Reshaping an antibody against a spirochete cytoskeletal protein

The starting design is an antibody Fv, modelled against a polymer-forming cytoskeletal protein from Spirochaetota. All structures and outcomes here are predictions from a structural model, plausible but untested by experiment.

Target sequence: MKEEKMSITNLEQDVLFKGKLKFKDTILSVKGKIEGVVESQNGKVIVENEGSIEGMMKSEVFENHGLFKGDAEIYKDCTLFSGSKIDGKIKVKSIMVEKGAVLNGTCQMEK

Starting design: VH: QVQLQESGPGLVAPSQSLSITCTVSGFSLTHFGVNWVRQPPGKGLEWLGMINKDDYTDYNSALKSRLSISKDNSKSQVFLKMNSLHTDDTARYYCARRSSRGSDYWGQGTTVTVSS VL: DIVLTQSPASLSASVGETVTITCRASGNINKNLAWYQQKQGKSPQLLVYYAKTLADGVPSRFSGSGSGTQYSLKINSLQPDDFGSYYCQHYSYPLTFGGGTKLEIK

Predicted structure:
């Protein structure tokens, strides 16, 4: 039996989602725009280069290559890549910021 | 369809400057950056530098004093300039779309020969 | 700067064989490692990013692995179209390429 890839839910670039999106422990990849709430217990959120999330987000892992506006709580690892922007407030256990990423707001470290 | 195409001078004399234009289509330079990479004849790939979607630039530290990268978003063009050319700058020069996950689309490259 | 050491520098193999190419980093690169394939006279093409995620359209007989400082590209059931050069790259900061591996038909 061949090894399978981790399950990914993709919001494509032409999608605008308004509302509350919940998932448990898989990967959410955002090329489009989410306005609202994104919550996961042990999942991973990826905002792609062309993507954005505005509102509130909770996840175990967050990778930002695009734009996040609002409030986020990241239970383990947050990575901000070059050319990405966070505008707002984040609470994280661990953060890595690539040269050329922008954090406009506050970063609160969890104990 | 994502495309990148390099346009350069072909033959350039030593001590002169190199200018290469990368023209892109199928994506916006307001969403993606561009990497510049060269390959000398028979040799491997060498990263030269990049420009991201917000105009932030970074360069290969060994070449930084001789390089500049700029762009014009409205023309979908990225520009590489290299000063003070040496014969060992002879190479095929590529531009590639910079995704935060690597270079996912490449131009065909343009050959630049630095010779007297 | 991070130095990537690829091995082997060249490799001969037959169609149907399985080959493994390695890439060792001089410091931890946190899986920000890509693999590229370059066929003779062509531009490089992205195969793998984030150490083990296949780029769109890449056949499943390619697989990447590794973490920290040690990474590998595996090609199962080698096909005629797989010959060429393979490069690893640290594509986060600081960016650098490995020296390459030339894969030739035996």
């Amino acid at each position: 039996m061949k090894e399978e890839k981790m399950s990914i839910t993709n919001l494509e670039q032409d999608v605008l989602f308004k509302g509350k999106l919940k998932f448990k422990d898989t990967i959410l990849s955002v090329k489009g725009k989410i306005e609202g709430v994104v919550e996961s217990q042990n999942g991973k959120v990826i905002v792609e280069n062309e993507g954005s999330i505005e509102g509130m987000m909770k996840s175990e892992v967050f990778e930002n290559h695009g734009l996040f506006k609002g409030d986020a709580e990241i239970y383990k690892d947050c990575t901000l890549f070059s050319g990405s922007k966070i505008d707002g407030k984040i609470k994280v256990k661990s953060i890595m910021v690539e040269k050329g990423a922008v954090l406009n707001g506050t970063c609160q470290m969890e104990k | 369809q994502v495309q990148l195409q390099e346009s350069g001078p072909g033959l350039v004399a030593p001590s002169q400057s190199l200018s290469i234009t990368c023209t892109v289509s199928g994506f916006s330079l307001t969403h993606f950056g561009v990497n510049w990479v060269r390959q000398p004849p028979g040799k491997g790939l060498e990263w030269l530098g990049m420009i991201n979607k917000d105009d932030y630039t970074d360069y290969n530290s060994a070449l930084k004093s001789r390089l500049s990268i700029s762009k014009d978003n409205s023309k979908s063009q990225v520009f590489l300039k290299m000063n003070s050319l040496h014969t060992d700058d002879t190479a095929r020069y590529y531009c590639a779309r910079r995704s935060s996950r690597g270079s996912d689309y490449w131009g065909q490259g343009t050959t630049v020969t630095v010779s007297s | 700067d991070i130095v990537l050491t690829q091995s082997p520098a060249s490799l001969s193999a037959s169609v149907g064989e399985t080959v493994t190419i390695t890439c060792r980093a001089s410091g931890n690169i946190n899986k920000n490692l890509a693999w590229y394939q370059q066929k003779q006279g062509k531009s490089p093409q992205l195969l793998v990013y984030y150490a083990k995620t296949l780029a769109d359209g890449v056949p499943s007989r390619f697989s990447g692995s590794g973490s920290g400082t040690q990474y590998s590209l595996k090609i199962n059931s080698l096909q005629p179209d797989d010959f060429g050069s393979y490069y690893c790259q640290h594509y986060s900061y600081p960016l650098t390429f490995g020296g390459g591996t030339k894969l030739e038909i035996k």

Binder residues are labelled HC (heavy chain) or LC (light chain), and residues without a label belong to the target. Numbering runs sequentially along each chain.

The antibody sits mainly on the target's loops. HC His31 and HC Phe32 lie against Glu50, and HC Arg101 forms a salt bridge with Glu48. HC Asn52 hydrogen-bonds to Ser82, and HC Lys53 to the backbone of Asn49 and His65. HC Tyr56 covers Lys99 and Gly100, while neighbouring Glu98 takes a salt bridge from HC Arg98 and hydrogen bonds from LC Ser92 and the LC Tyr93 backbone. Each new design is made from, and compared with, the current lead, which at first is this one.

1. LC Y91Q is predicted to weaken binding sharply. The tyrosine, in CDR-L3, only grazes Glu98, yet with glutamine the antibody has no reliable placement on the target. So slight a contact does not explain the result, though the ring may help support the surrounding loops.

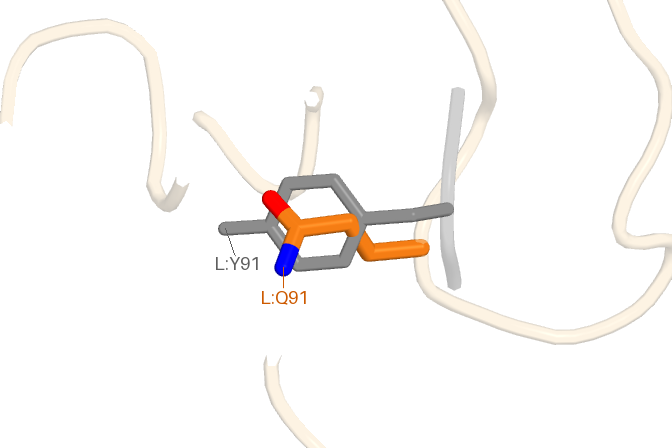
LC Y91Q, with no target residue near enough to draw; close-ups show the old side chain in gray, the new one in orange and target residues in blue. In every panel, a dashed line is a polar contact in that particular model; the description keeps to bonds found in a majority of the models.

2. HC F32L with LC L54D is expected to hurt badly. The phenylalanine rests against Asn49 and Glu50, and the leucine against Lys5. An aspartate could in principle pair with that lysine, but no trustworthy complex emerges. Both replacements give up nonpolar surface, and either could be responsible.

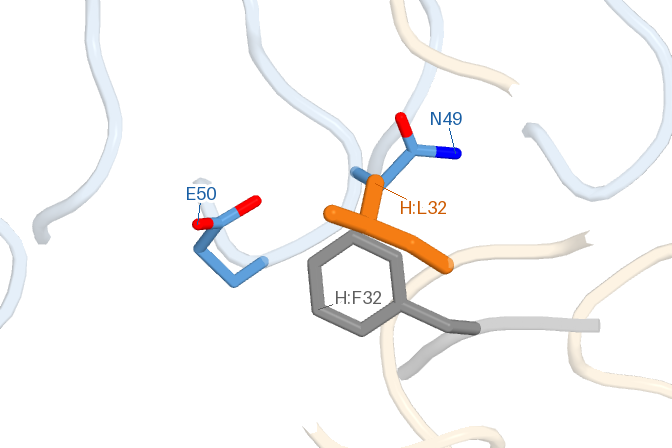
HC F32L beside target Asn49 and Glu50.

3. With HC H31T, computed binding goes down. Like the histidine, the threonine touches Glu50, and it adds contact with Asn49, including a backbone hydrogen bond. LC Thr53 also meets Ile8. However, HC Lys53 loses its bond to the His65 backbone and HC Arg101 comes near the like-charged Lys31, costs that may outweigh the gains.

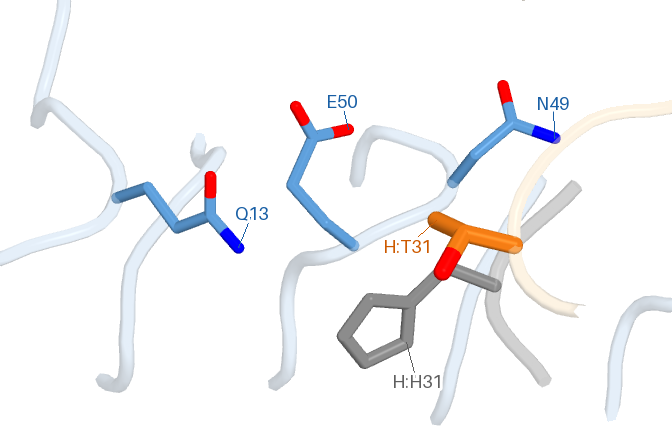
HC H31T with target Gln13, Asn49 and Glu50.

4. Combining HC Y56R and HC S100Q is predicted to be strongly deleterious. The tyrosine lies over Lys99 and Gly100 and the serine against His65, whereas the variant cannot be positioned with confidence. Arginine may be repelled by Lys99, or glutamine may crowd His65; this design cannot separate the two.

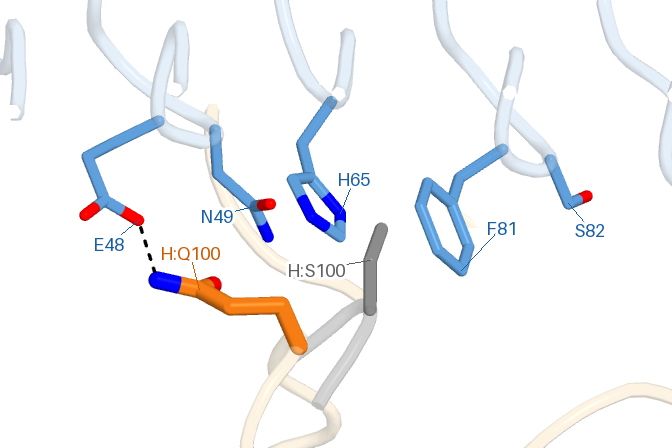
HC S100Q among target Glu48, Asn49, His65, Phe81 and Ser82.

5. A design carrying HC S99F and LC Y50F is predicted to bind much worse. The serine just brushes Asn49, the tyrosine is at the fringe of Lys44 and Glu63, and the variant finds no convincing fit. Adding a whole ring within CDR-H3 seems more disruptive than removing a hydroxyl, but neither change is made alone.

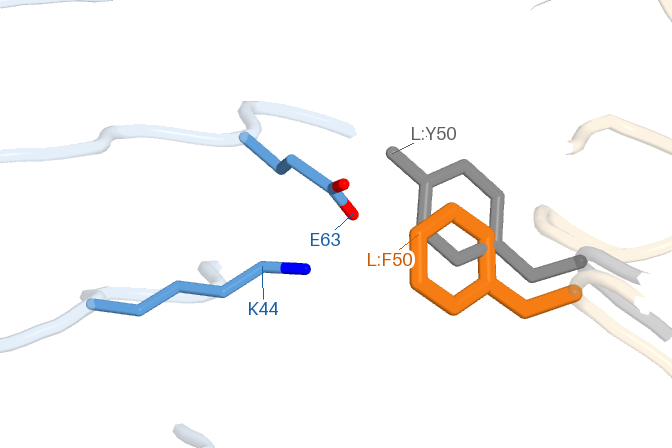
LC Y50F, laid onto the earlier design's pose, near target Lys44 and Glu63.

6. HC H31F together with LC N32F is predicted to strengthen binding. HC Phe31 keeps the Glu50 contact and makes a backbone hydrogen bond to Asn49. Where LC Asn32 hardly reached Phe81 and Met96, the new ring settles against Glu63, Thr79 and Phe81. LC Tyr50 closes on Lys44, although HC Arg101 loses its salt bridge to Glu48. Covering the aromatic Phe81 is a plausible source of the gain, but the credit belongs to the pair. This becomes the current lead.

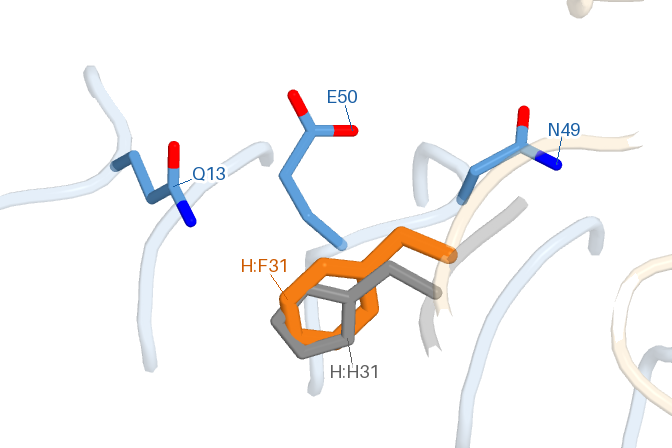
HC H31F alongside target Gln13, Asn49 and Glu50.

7. HC N52A is predicted to be beneficial. Alanine gives up the asparagine's hydrogen bond to Ser82 while staying in contact with it. HC Tyr56 now reaches Ser82 too, and HC Asp58 forms a salt bridge with Lys99, as LC Tyr93 loses its hydrogen bond to that lysine. The smaller side chain may let CDR-H2 seat more snugly. The alanine joins both phenylalanines in the current lead.

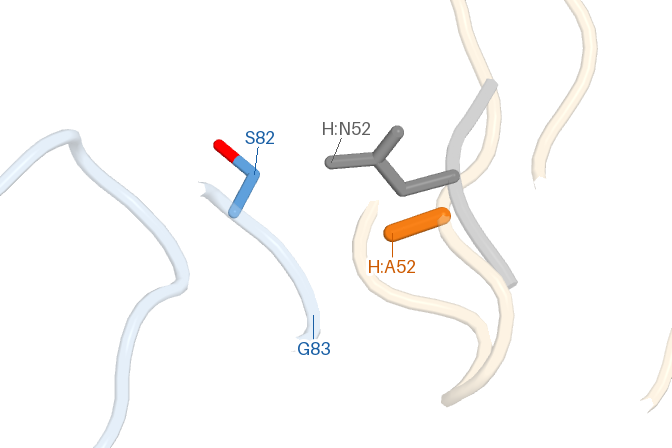
HC N52A next to target Ser82 and Gly83.

8. Computed binding falls steeply with HC S99L. The serine makes only glancing contact with Asn49, yet leucine leaves the complex without a dependable pose. Together with design 5, this suggests that the position has little room, or that serine helps shape CDR-H3.

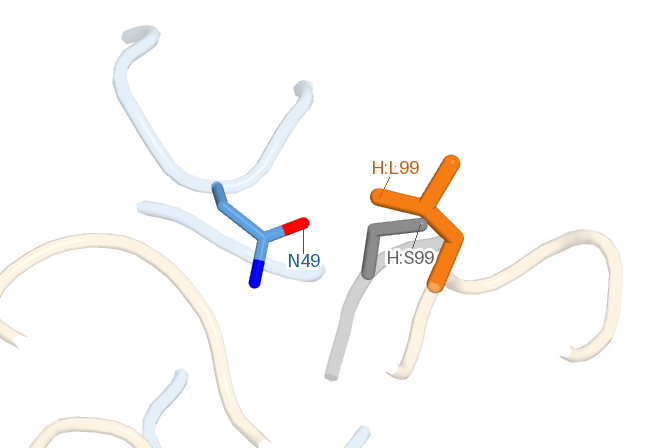
HC S99L near target Asn49.

9. HC R98S is expected to hurt a great deal. The arginine ties two target loops together, with a salt bridge to Glu98 and a hydrogen bond to the Ser82 backbone. Serine is too short for either and merely skims Asn49, and HC Tyr56 also slips off Ser82. Backbone hydrogen bonds gained from HC Phe31 and HC Ser100 to Asn49 apparently cannot compensate.

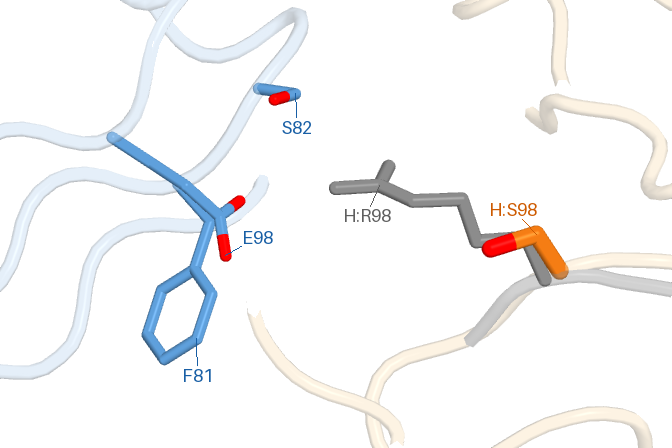
HC R98S with target Phe81, Ser82 and Glu98.

10. HC Y56R, this time alone, is predicted to weaken binding severely. The tyrosine spans Ser82, Lys99 and Gly100, and with arginine no credible arrangement is found. Losing a flat ring over the glycine and placing a positive charge beside the lysine are both likely costs. This replacement could suffice to explain design 4.

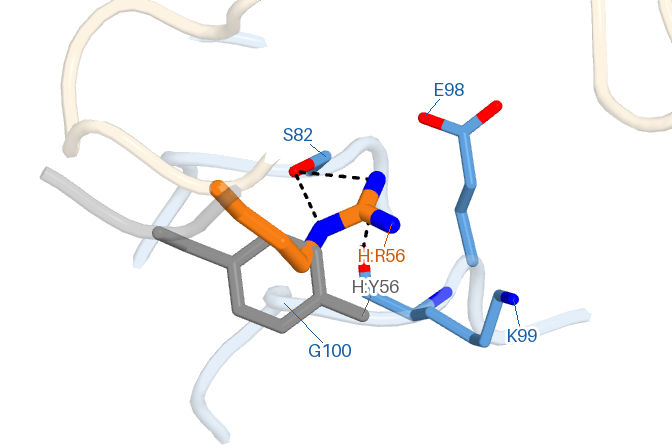
HC Y56R among target Ser82, Glu98, Lys99 and Gly100.

11. The design with HC D54T and LC N30R is predicted to bind better. Threonine touches Gly83, as the aspartate did. LC Asn30 was only at the edge of Met96, but arginine lies along it, hydrogen-bonds to Thr79 and forms a salt bridge with Asp77. Its long stem and charged tip suit this mixed surface, although the threonine may contribute too. Despite losing the salt bridge from HC Asp58 to Lys99, this becomes the current lead, with both replacements kept.

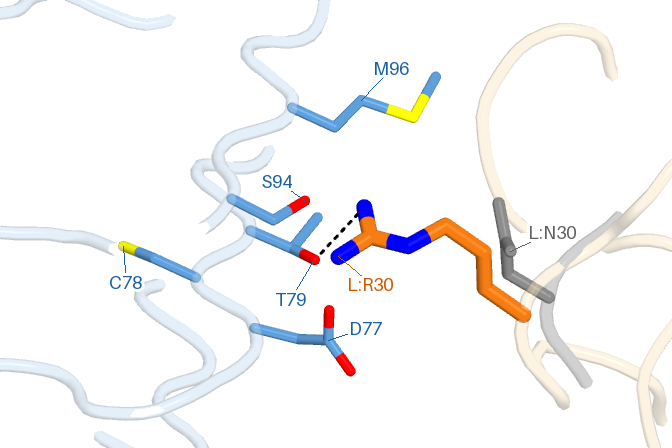
LC N30R with target Asp77, Cys78, Thr79, Ser94 and Met96.

12. HC Y56E plus the reversion LC R30N is predicted to be highly deleterious. Glutamate stays against Lys99 and Gly100 and forms a salt bridge with the lysine, but loses Ser82. Asparagine gives up Asp77, Thr79 and most of the Met96 contact. Elsewhere, HC Arg98 releases the Ser82 backbone, LC Tyr93 leaves Lys99, and HC Arg101 approaches Lys31. The new charge pair does not appear to repay the combined losses.

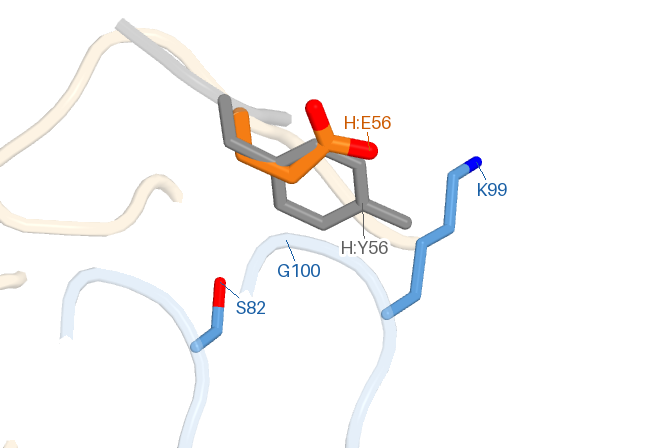
HC Y56E beside target Ser82, Lys99 and Gly100.

13. With HC S99R and HC S100E, computed binding goes far down. In the current lead, HC Ser99 skirts Asn49, while HC Ser100 rests on His65 and hydrogen-bonds to Glu48. The variant's placement is too uncertain to read contacts from. Both new side chains are larger, and glutamate would face the like-charged Glu48, so crowding or repulsion could be at work.

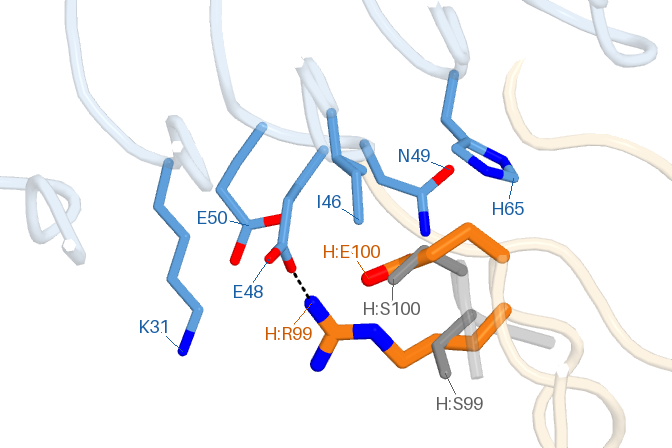
HC S99R and HC S100E with target Lys31, Ile46, Glu48, Asn49, Glu50 and His65.

14. HC F32V is predicted to weaken binding. The ring covers Asn49 and Glu50, whereas valine scarcely reaches Asn49. HC Ala52 also leaves Ser82, and HC Lys53 trades its packing against Gly83 for a hydrogen bond to that residue's backbone. Being hydrophobic seems insufficient here, and design 2 is consistent with a need for the ring's breadth.

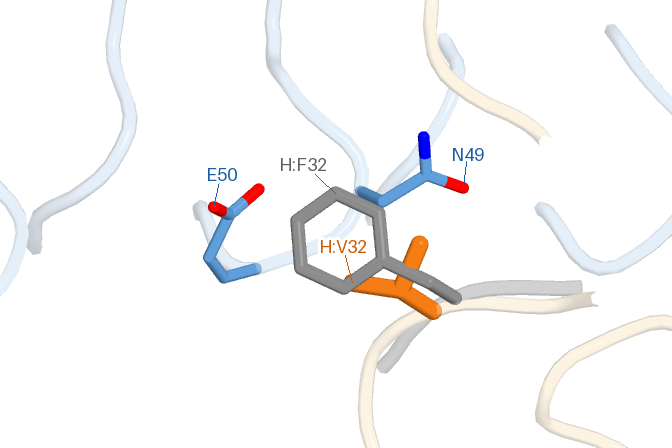
HC F32V facing target Asn49 and Glu50.

15. HC S99T with LC F32K is expected to hurt substantially. Threonine, like serine, only brushes Asn49. Lysine keeps the ring's Phe81 contact and forms a salt bridge with Glu63, but loses Thr79 and sits close to the positive Lys44. LC Tyr50 leaves Lys44 and HC Ala52 leaves Ser82, though HC Arg101 regains Glu48. A neutral ring probably suits this patch of opposing charges better, but the threonine may share the blame.

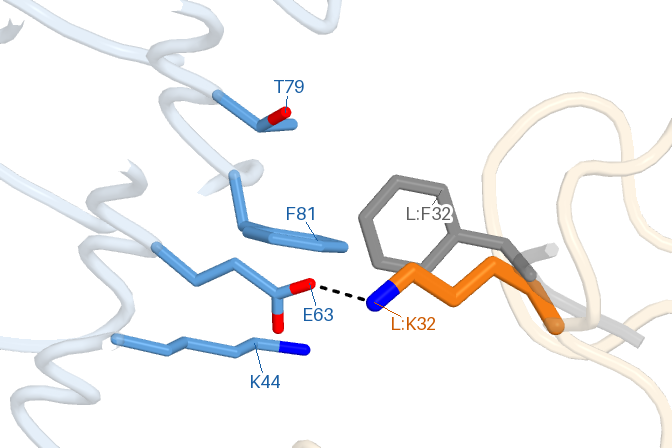
LC F32K among target Lys44, Glu63, Thr79 and Phe81.

The best overall is design 11, which carries HC H31F, N52A and D54T along with LC N30R and N32F. It is predicted to bind far better than the starting design, with a confidently modelled interface.

Final design: VH: QVQLQESGPGLVAPSQSLSITCTVSGFSLTFFGVNWVRQPPGKGLEWLGMIAKTDYTDYNSALKSRLSISKDNSKSQVFLKMNSLHTDDTARYYCARRSSRGSDYWGQGTTVTVSS VL: DIVLTQSPASLSASVGETVTITCRASGNIRKFLAWYQQKQGKSPQLLVYYAKTLADGVPSRFSGSGSGTQYSLKINSLQPDDFGSYYCQHYSYPLTFGGGTKLEIK

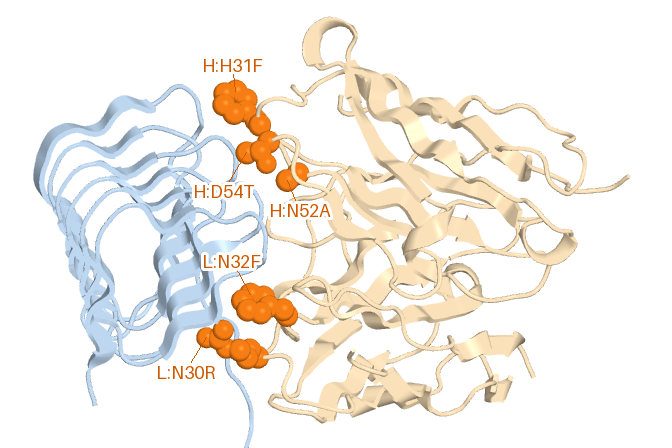
The whole final complex, with the target in pale blue, the binder in pale orange and side chains that differ from the start as orange spheres.

What does this target want from a binder? On its loops, the predictions favor aromatic cover: HC Phe32 over Asn49 and Glu50, and HC Tyr56 across Ser82, Lys99 and Gly100. They favor arginine at HC 98, reaching both Glu98 and the Ser82 backbone, and a small alanine at HC 52. HC Lys53, LC Ser92 and LC Tyr93 supply hydrogen bonds but are never varied.

On the strands, the predictions favor phenylalanine at LC 32, against Phe81, and arginine at LC 30, reaching Asp77, Thr79 and Met96. These arrive with HC Phe31 and HC Thr54 respectively, so their separate worth is unknown.

The predictions argue against enlarging HC Ser99 or HC Ser100, although only S99L is tried alone, and against swapping LC Tyr91 for glutamine, despite its slight contact. They also discourage trading interface rings for smaller or charged side chains. On this surface, where acids and lysines sit side by side, designs that exchange a ring for a salt bridge are predicted to bind much worse.